Redesigning a nanobody against ATP synthase subunit delta

The target is bacterial ATP synthase subunit delta.

Target sequence: MKITKQARRHAKRLFQACLVNGLPDEQKMRATVSAVAERQPRGYLAILTHFQRLARLELARRKATIESAAPLSAAVREALQAHLVRRHGEGLRFEFLPNPSLIGGLRIQVGSNVYDGSLRARLRELEEKLAR

Starting nanobody, with each chain numbered sequentially: QVQLQESGGGLVQAGGSLRVSCAASGRTSDFKTVAWFRQAPGKEREFLAAMLPLDVTLYGDSVRGRFTISRDYAKNSVDLQLDGLRPEDTAVYYCAALRGDGSIRRPEGYAYWGQGTQVTVSS

Computed backbone of the complex, before any changes:
Amino acid sequence: MKITKQARRHAKRLFQACLVNGLPDEQKMRATVSAVAERQPRGYLAILTHFQRLARLELARRKATIESAAPLSAAVREALQAHLVRRHGEGLRFEFLPNPSLIGGLRIQVGSNVYDGSLRARLRELEEKLAR
Amino acid sequence: QVQLQESGGGLVQAGGSLRVSCAASGRTSDFKTVAWFRQAPGKEREFLAAMLPLDVTLYGDSVRGRFTISRDYAKNSVDLQLDGLRPEDTAVYYCAALRGDGSIRRPEGYAYWGQGTQVTVSS
């Protein structure tokens, strides 16, 4: 199915209406999909297709993935989350994943940003302070 | 090419429950909506439920409150929980995937169909 410029603009307007304080509101997004699916206006499938793309892109932009070889303590996880929220803003969704191939290290990705070295050093500093 | 396969049908006593599953393989990125229909002997296919983008659900009037559609991300399936089954629920249950421009509640809008799974409810 082709997505016209009209359908893309309509989907963008609908998506913008789902933002609360700059963050996508899940209840509003679901209500919007329901309303479009029930009314089935001309081009509704193109509207829904682009709306879903906008939602997925925003969720991906706010996704913070932390991979580690060993489990991180609750204190370290909280400190890391607070640090990333200060750097990237509110509304981050965190995933902590095991990655045994990381020999003693961390891989941190927020959207398209990948952190190495400097953030790891800062986390080691925090771990030492919290262990005291 | 998309292939759909239903499972979980069987024989159950009235008042019982079953869970039917719809597994998709092939180019699953080509469809956005999976729905469940059923067809009793001598009847037209009846819309039961649909799983829409962002996990939004729609239900047919006859099954509202008794059937629950859900997505199982681990199995990559769309499941239909059938509760409070009655003998009139006896039918072949089909899953289907929507063509891009089709009507959600009508079978004519769907391009891909599974082979069906039989659900039989005894009194």

Every structure and change in binding described here is a computational prediction, not an observation.

Q: The binder's Leu54, in CDR2, rests against the target's Met29, Val33 and Phe51. What does the replacement L54Y do?

A: It ranks far worse than the starting design, which remains the running best. No reliable binding arrangement is predicted. This hydrophobic patch probably suits leucine but cannot accommodate a larger ring with a polar hydroxyl.

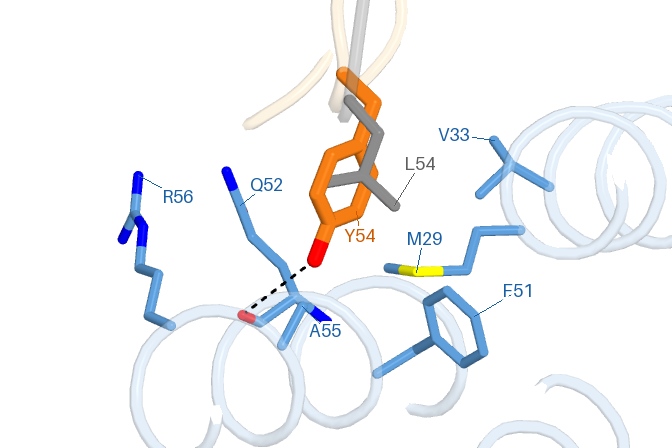
L54Y, with the old side chain gray, the new one orange, and target residues including Met29, Val33 and Phe51 blue. In every panel, a dashed line is a polar contact in that particular model; only those that persist from model to model count as bonds in the text.

Q: In CDR3, the binder's Gly100 only grazes the target's Leu45. How does G100P fare?

A: The design ranks better and becomes the running best. Proline touches Leu45 just as lightly, so the gain may come from the backbone: its ring restricts motion and could hold the loop in a useful shape.

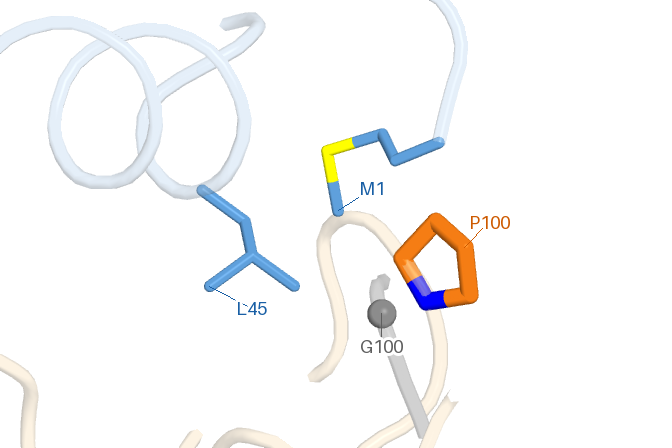
G100P beside the target's Met1 and Leu45.

Q: The binder's Pro53, in CDR2, lies against the target's Gln52. What follows from P53I?

A: It ranks about the same and is not kept. Isoleucine retains Gln52 and reaches the target's Val33 and Leu48, but the binder's Leu54 loses its contact with Val33. Gain and loss may cancel.

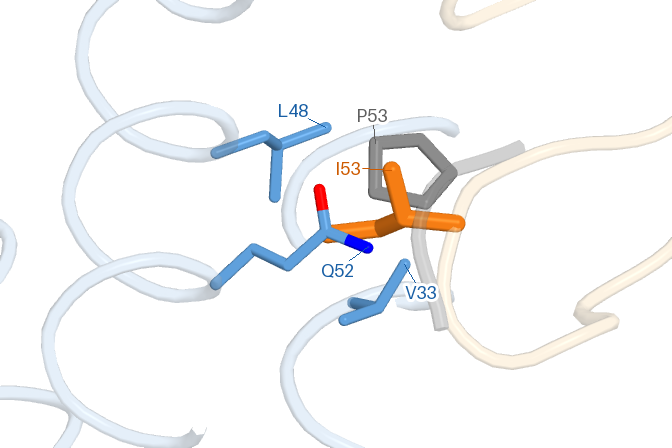
P53I with the target's Val33, Leu48 and Gln52.

Q: This step combines V56Q, L58K and I104F. In CDR2, Val56 sits against the target's Arg30, Val33 and Ser34, while Leu58 brushes its Ala37 and Glu38. In CDR3, Ile104 meets the target's Ala37, Gln40 and Tyr44. What happens?

A: The combination ranks far worse and is dropped. The binder can no longer be placed with confidence. Polar glutamine may spoil a hydrophobic contact, or phenylalanine may crowd its site, but no single replacement can be blamed.

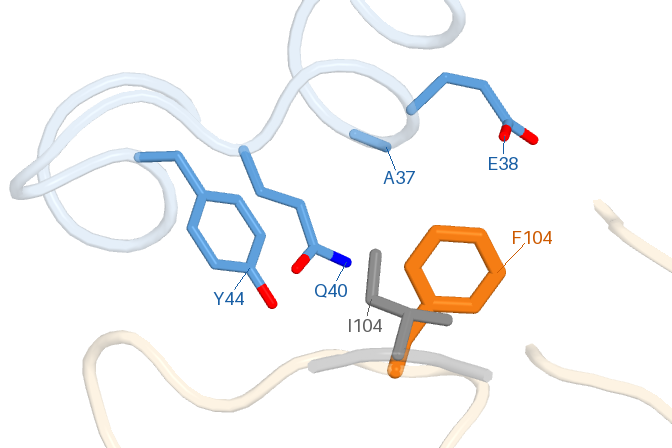
I104F near the target's Ala37, Glu38, Gln40 and Tyr44.

Q: The binder's Pro53 still leans on the target's Gln52. What about P53G?

A: Glycine ranks far worse, so proline stays. No dependable complex emerges. Since isoleucine is tolerated, the proline ring itself seems dispensable; the position more likely needs a side chain to fill space or restrain the backbone.

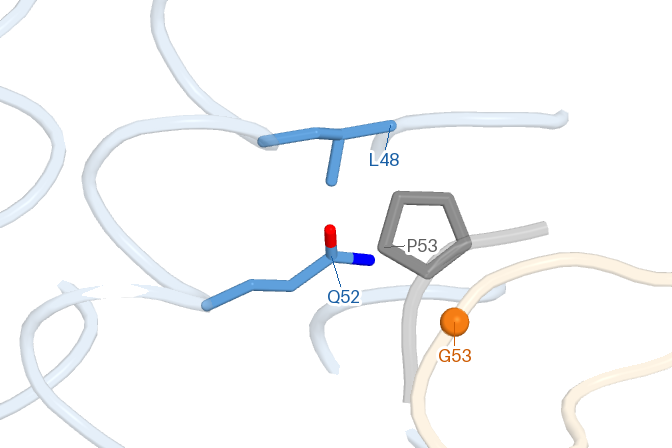
P53G with the target's Leu48 and Gln52.

Q: The binder's Arg99, in CDR3, has only glancing contact with the target's Leu45. Does R99K matter?

A: The ranking hardly moves, and arginine is retained. Lysine makes the same faint contact, and one long, positively charged side chain apparently substitutes for the other.

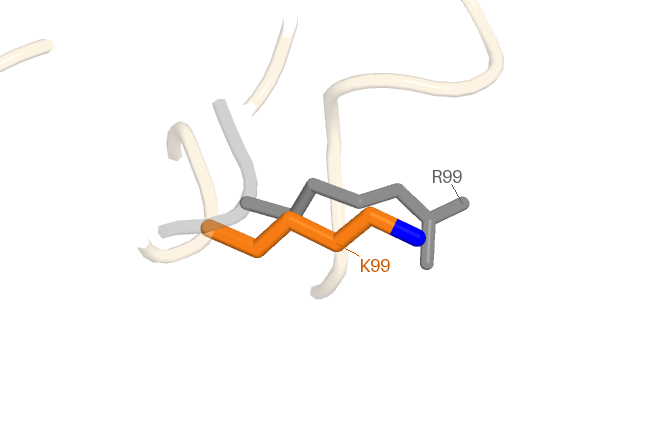
R99K, with no target residue near enough to be drawn.

Q: D101I, I104Q and R105K arrive together in CDR3. The binder's Asp101 hydrogen-bonds to the backbone of the target's Gly43 and Tyr44. Its Ile104 contacts the target's Ala37, Gln40 and Tyr44, and its Arg105 forms a salt bridge with the target's Glu38. How does this step rank?

A: Far worse, and the running best stands. The prediction offers no trustworthy placement. Isoleucine's side chain cannot make aspartate's hydrogen bonds, glutamine is more polar than isoleucine, and lysine holds its charge differently from arginine. Any of these could contribute.

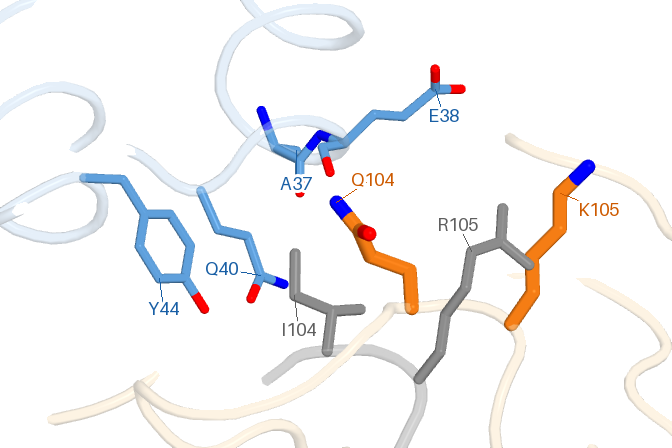
I104Q and R105K with the target's Ala37, Glu38, Gln40 and Tyr44.

Q: The binder's Lys32, in CDR1, just reaches the target's Thr49. What comes of K32I?

A: This replacement ranks better and joins G100P in the running best. Isoleucine has no consistent target contact, though the binder's Leu54 gains a backbone hydrogen bond to the target's Gln52. The benefit may lie in removing a charge, since in the starting design the lysine sits near the target's similarly positive Arg56.

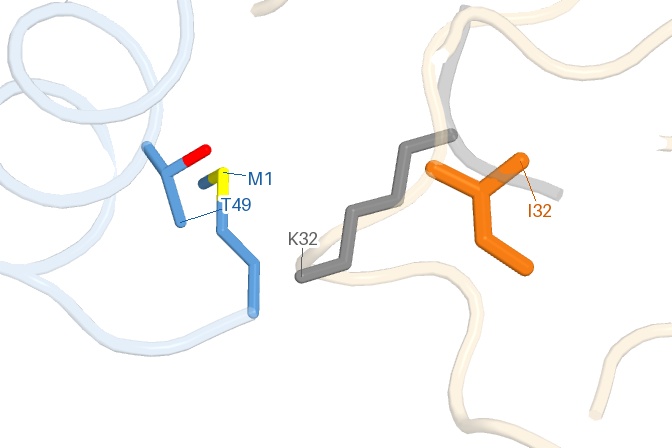
K32I beside the target's Met1 and Thr49.

Q: The binder's Pro53 now touches both Leu48 and Gln52 of the target. How does P53I do in this setting?

A: It ranks about level with the running best and is set aside. Isoleucine adds the target's Val33, but there are losses that may offset this. The binder's Leu54 gives up its bond to the target's Gln52 and its contact with Ala55, and the binder's Leu98 leaves the target's Tyr44.

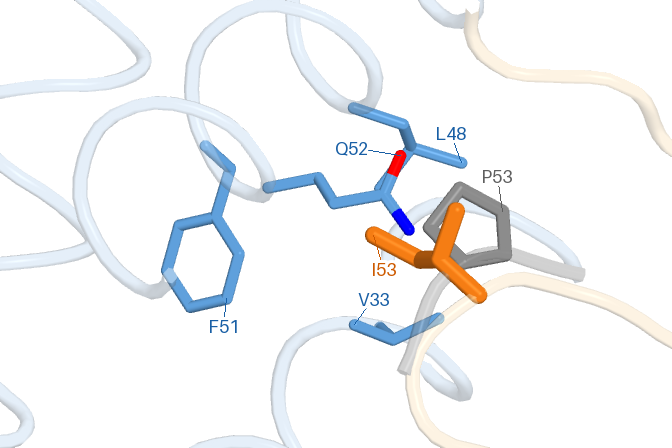
P53I among the target's Val33, Leu48, Phe51 and Gln52.

Q: The binder's Leu52, in CDR2, skims the target's Val33 and Ala37. What is the effect of L52F?

A: The ranking is essentially unchanged, and the replacement is not kept. The larger ring settles against the target's Ala37 and Leu48, while the binder's Leu54 loses its hold on the target's Gln52 and Ala55. This looks like another even trade.

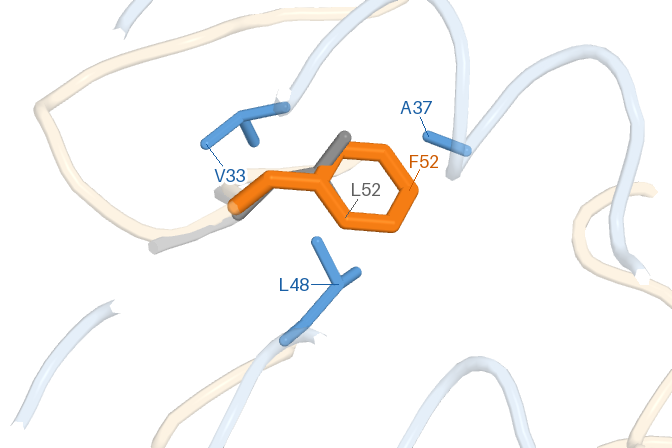
L52F with the target's Val33, Ala37 and Leu48.

Q: The binder's Val56 lies against the target's Arg30, Val33 and Ser34. V56I adds one carbon. Where does it land?

A: It ranks far worse, and valine stays. No convincing bound structure is predicted. The fit against this helix may be too close for a larger branched side chain, however similar its chemistry.

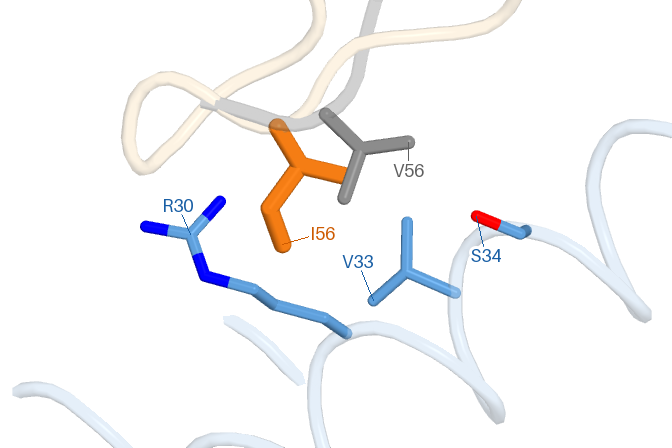
V56I beside the target's Arg30, Val33 and Ser34.

Q: The binder's Arg99 still only brushes the target's Leu45. What does R99Y bring?

A: The design ranks far worse and is discarded. Tyrosine touches Leu45 just as faintly, but CDR2 suffers: Pro53 loses the target's Leu48, and Leu54 loses the target's Phe51 and the bond to Gln52. Given that lysine is tolerated, a flexible, positive side chain here may support the interface indirectly.

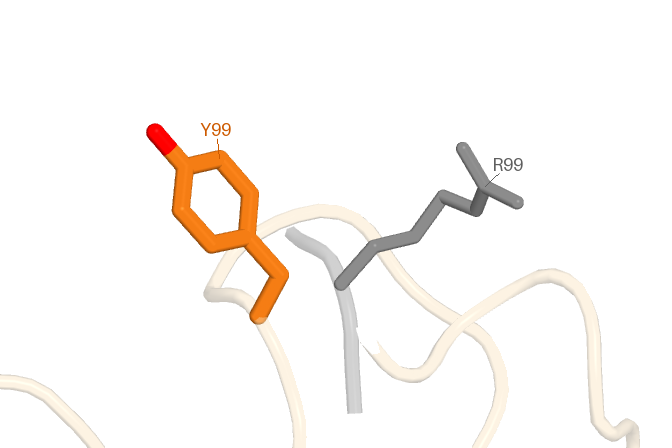
R99Y, with no target residue close enough to appear.

Q: The binder's Asp101 hydrogen-bonds to the target's backbone at Gly43 and Tyr44. What happens with D101N?

A: The two designs rank about equally, so aspartate remains. Asparagine keeps the bond to Gly43 but not the one to Tyr44. A small hydrogen-bonding side chain seems sufficient, with or without negative charge.

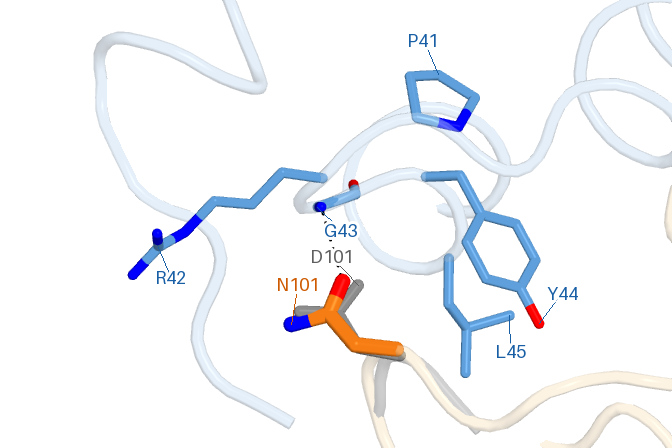
D101N along the target's Pro41, Arg42, Gly43, Tyr44 and Leu45.

Q: This step joins L52F, P53I and L98P. The binder's Leu52 grazes the target's Val33 and Ala37, its Pro53 meets the target's Leu48 and Gln52, and its Leu98, in CDR3, rests on the target's Tyr44 and Leu45. How do they fare together?

A: The combination ranks better, and all three enter the running best. On the target, the new phenylalanine contacts Ala37 and Leu48, the isoleucine covers Val33, Leu48 and Gln52, and the proline keeps only Leu45. The binder's Leu58 and Asp101 now press against the target's Glu38 and Arg42, respectively, and its Ile104 gains a backbone hydrogen bond to the target's Gln40. Its Leu54 lets go of the target's Phe51, Gln52 and Ala55.

L52F and P53I are each neutral alone, but L98P is never tried alone, so the gain could come from proline shaping CDR3 or from cooperation among the replacements.

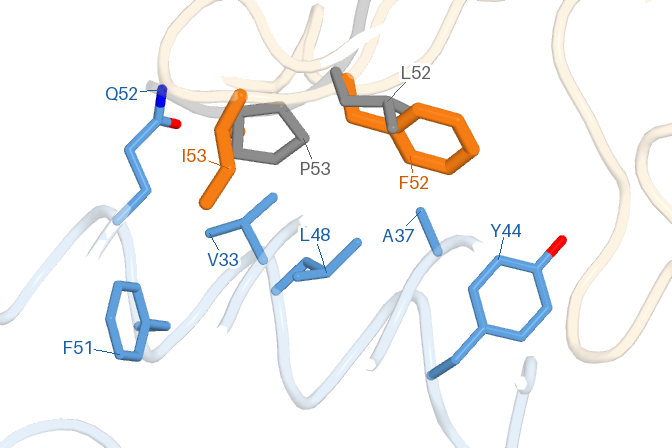
P53I and L52F with target residues including Val33, Ala37, Leu48 and Gln52.

Q: The binder's new Pro98 sits against the target's Leu45. What does P98N do?

A: Asparagine ranks far worse, and proline is kept. The binder's placement becomes uncertain. Both leucine and proline support a predicted complex, which suggests that this position needs a nonpolar side chain.

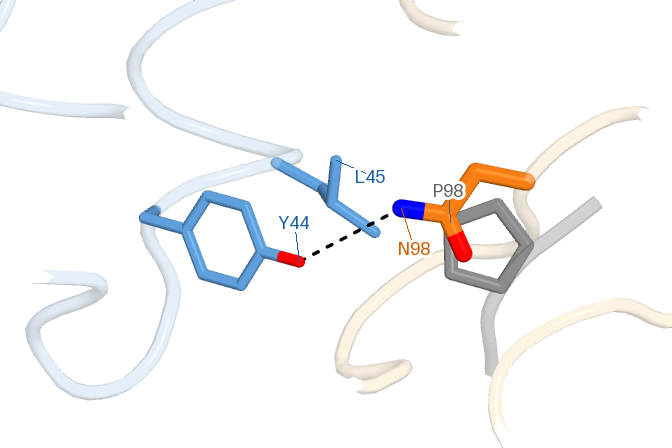
P98N beside the target's Tyr44 and Leu45.

Q: Consider I32V, V56M and S103Y together. The binder's Ile32 now contacts the target's Leu48 and Thr49, its Val56 meets the target's Arg30, Val33 and Ser34, and its Ser103, in CDR3, lightly touches the target's Gln40. What is the result?

A: This step ranks worse and is not carried forward. Valine makes no lasting contact, methionine loses Ser34, and tyrosine lies against the target's Gln40 and Tyr44. The binder shifts: its Phe52 gains the target's Val33 and Leu45, and its Leu54 regains the bond to the target's Gln52. However, its Leu58 leaves the target's Glu38, and its Asp101 loses the target's Arg42 and Gly43. Those losses may outweigh the gains, though the replacements cannot be judged separately.

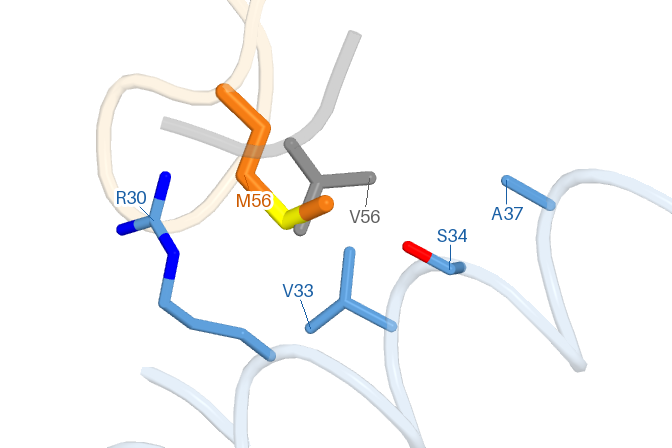
V56M with the target's Arg30, Val33, Ser34 and Ala37.

The overall best design carries K32I, L52F, P53I, L98P and G100P. It ranks far better than the start, and its interface is predicted with moderate confidence.

Final sequence: QVQLQESGGGLVQAGGSLRVSCAASGRTSDFITVAWFRQAPGKEREFLAAMFILDVTLYGDSVRGRFTISRDYAKNSVDLQLDGLRPEDTAVYYCAAPRPDGSIRRPEGYAYWGQGTQVTVSS

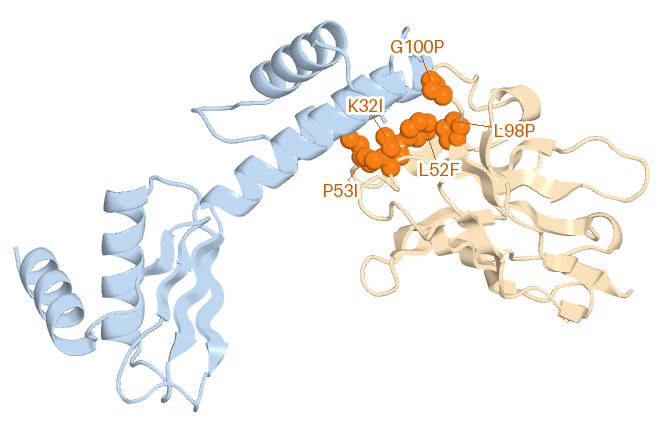
The final complex, with the target pale blue, the binder pale orange, and side chains that differ from the start as orange spheres.

Against this target, the predictions favor hydrophobic side chains of well-matched size along the helices. In the binder's CDR2, Phe52, Ile53, Leu54, Val56 and Leu58 together cover a target surface that includes Met29, Val33, Ala37 and Leu48. In CDR1, uncharged Ile32 is preferred to lysine, and Thr33 joins the nonpolar Pro98 of CDR3 against the target's Leu45.

Around the target's loop from Gln40 to Gly43 and the adjoining Tyr44, the predictions favor hydrogen bonds. These come from aspartate or asparagine at binder position 101 and through backbone bonds at Gly102 and Ile104, whose side chain also rests on the target's Tyr44. Proline at binder position 100 and arginine or lysine at 99 appear to help with little direct contact.

The binder replacements to avoid, by these predictions, are tyrosine at 54 or 99, glycine at 53, asparagine at 98 and even the small enlargement to isoleucine at 56. Replacing Ile104 also calls for caution, although that evidence comes only from combined replacements.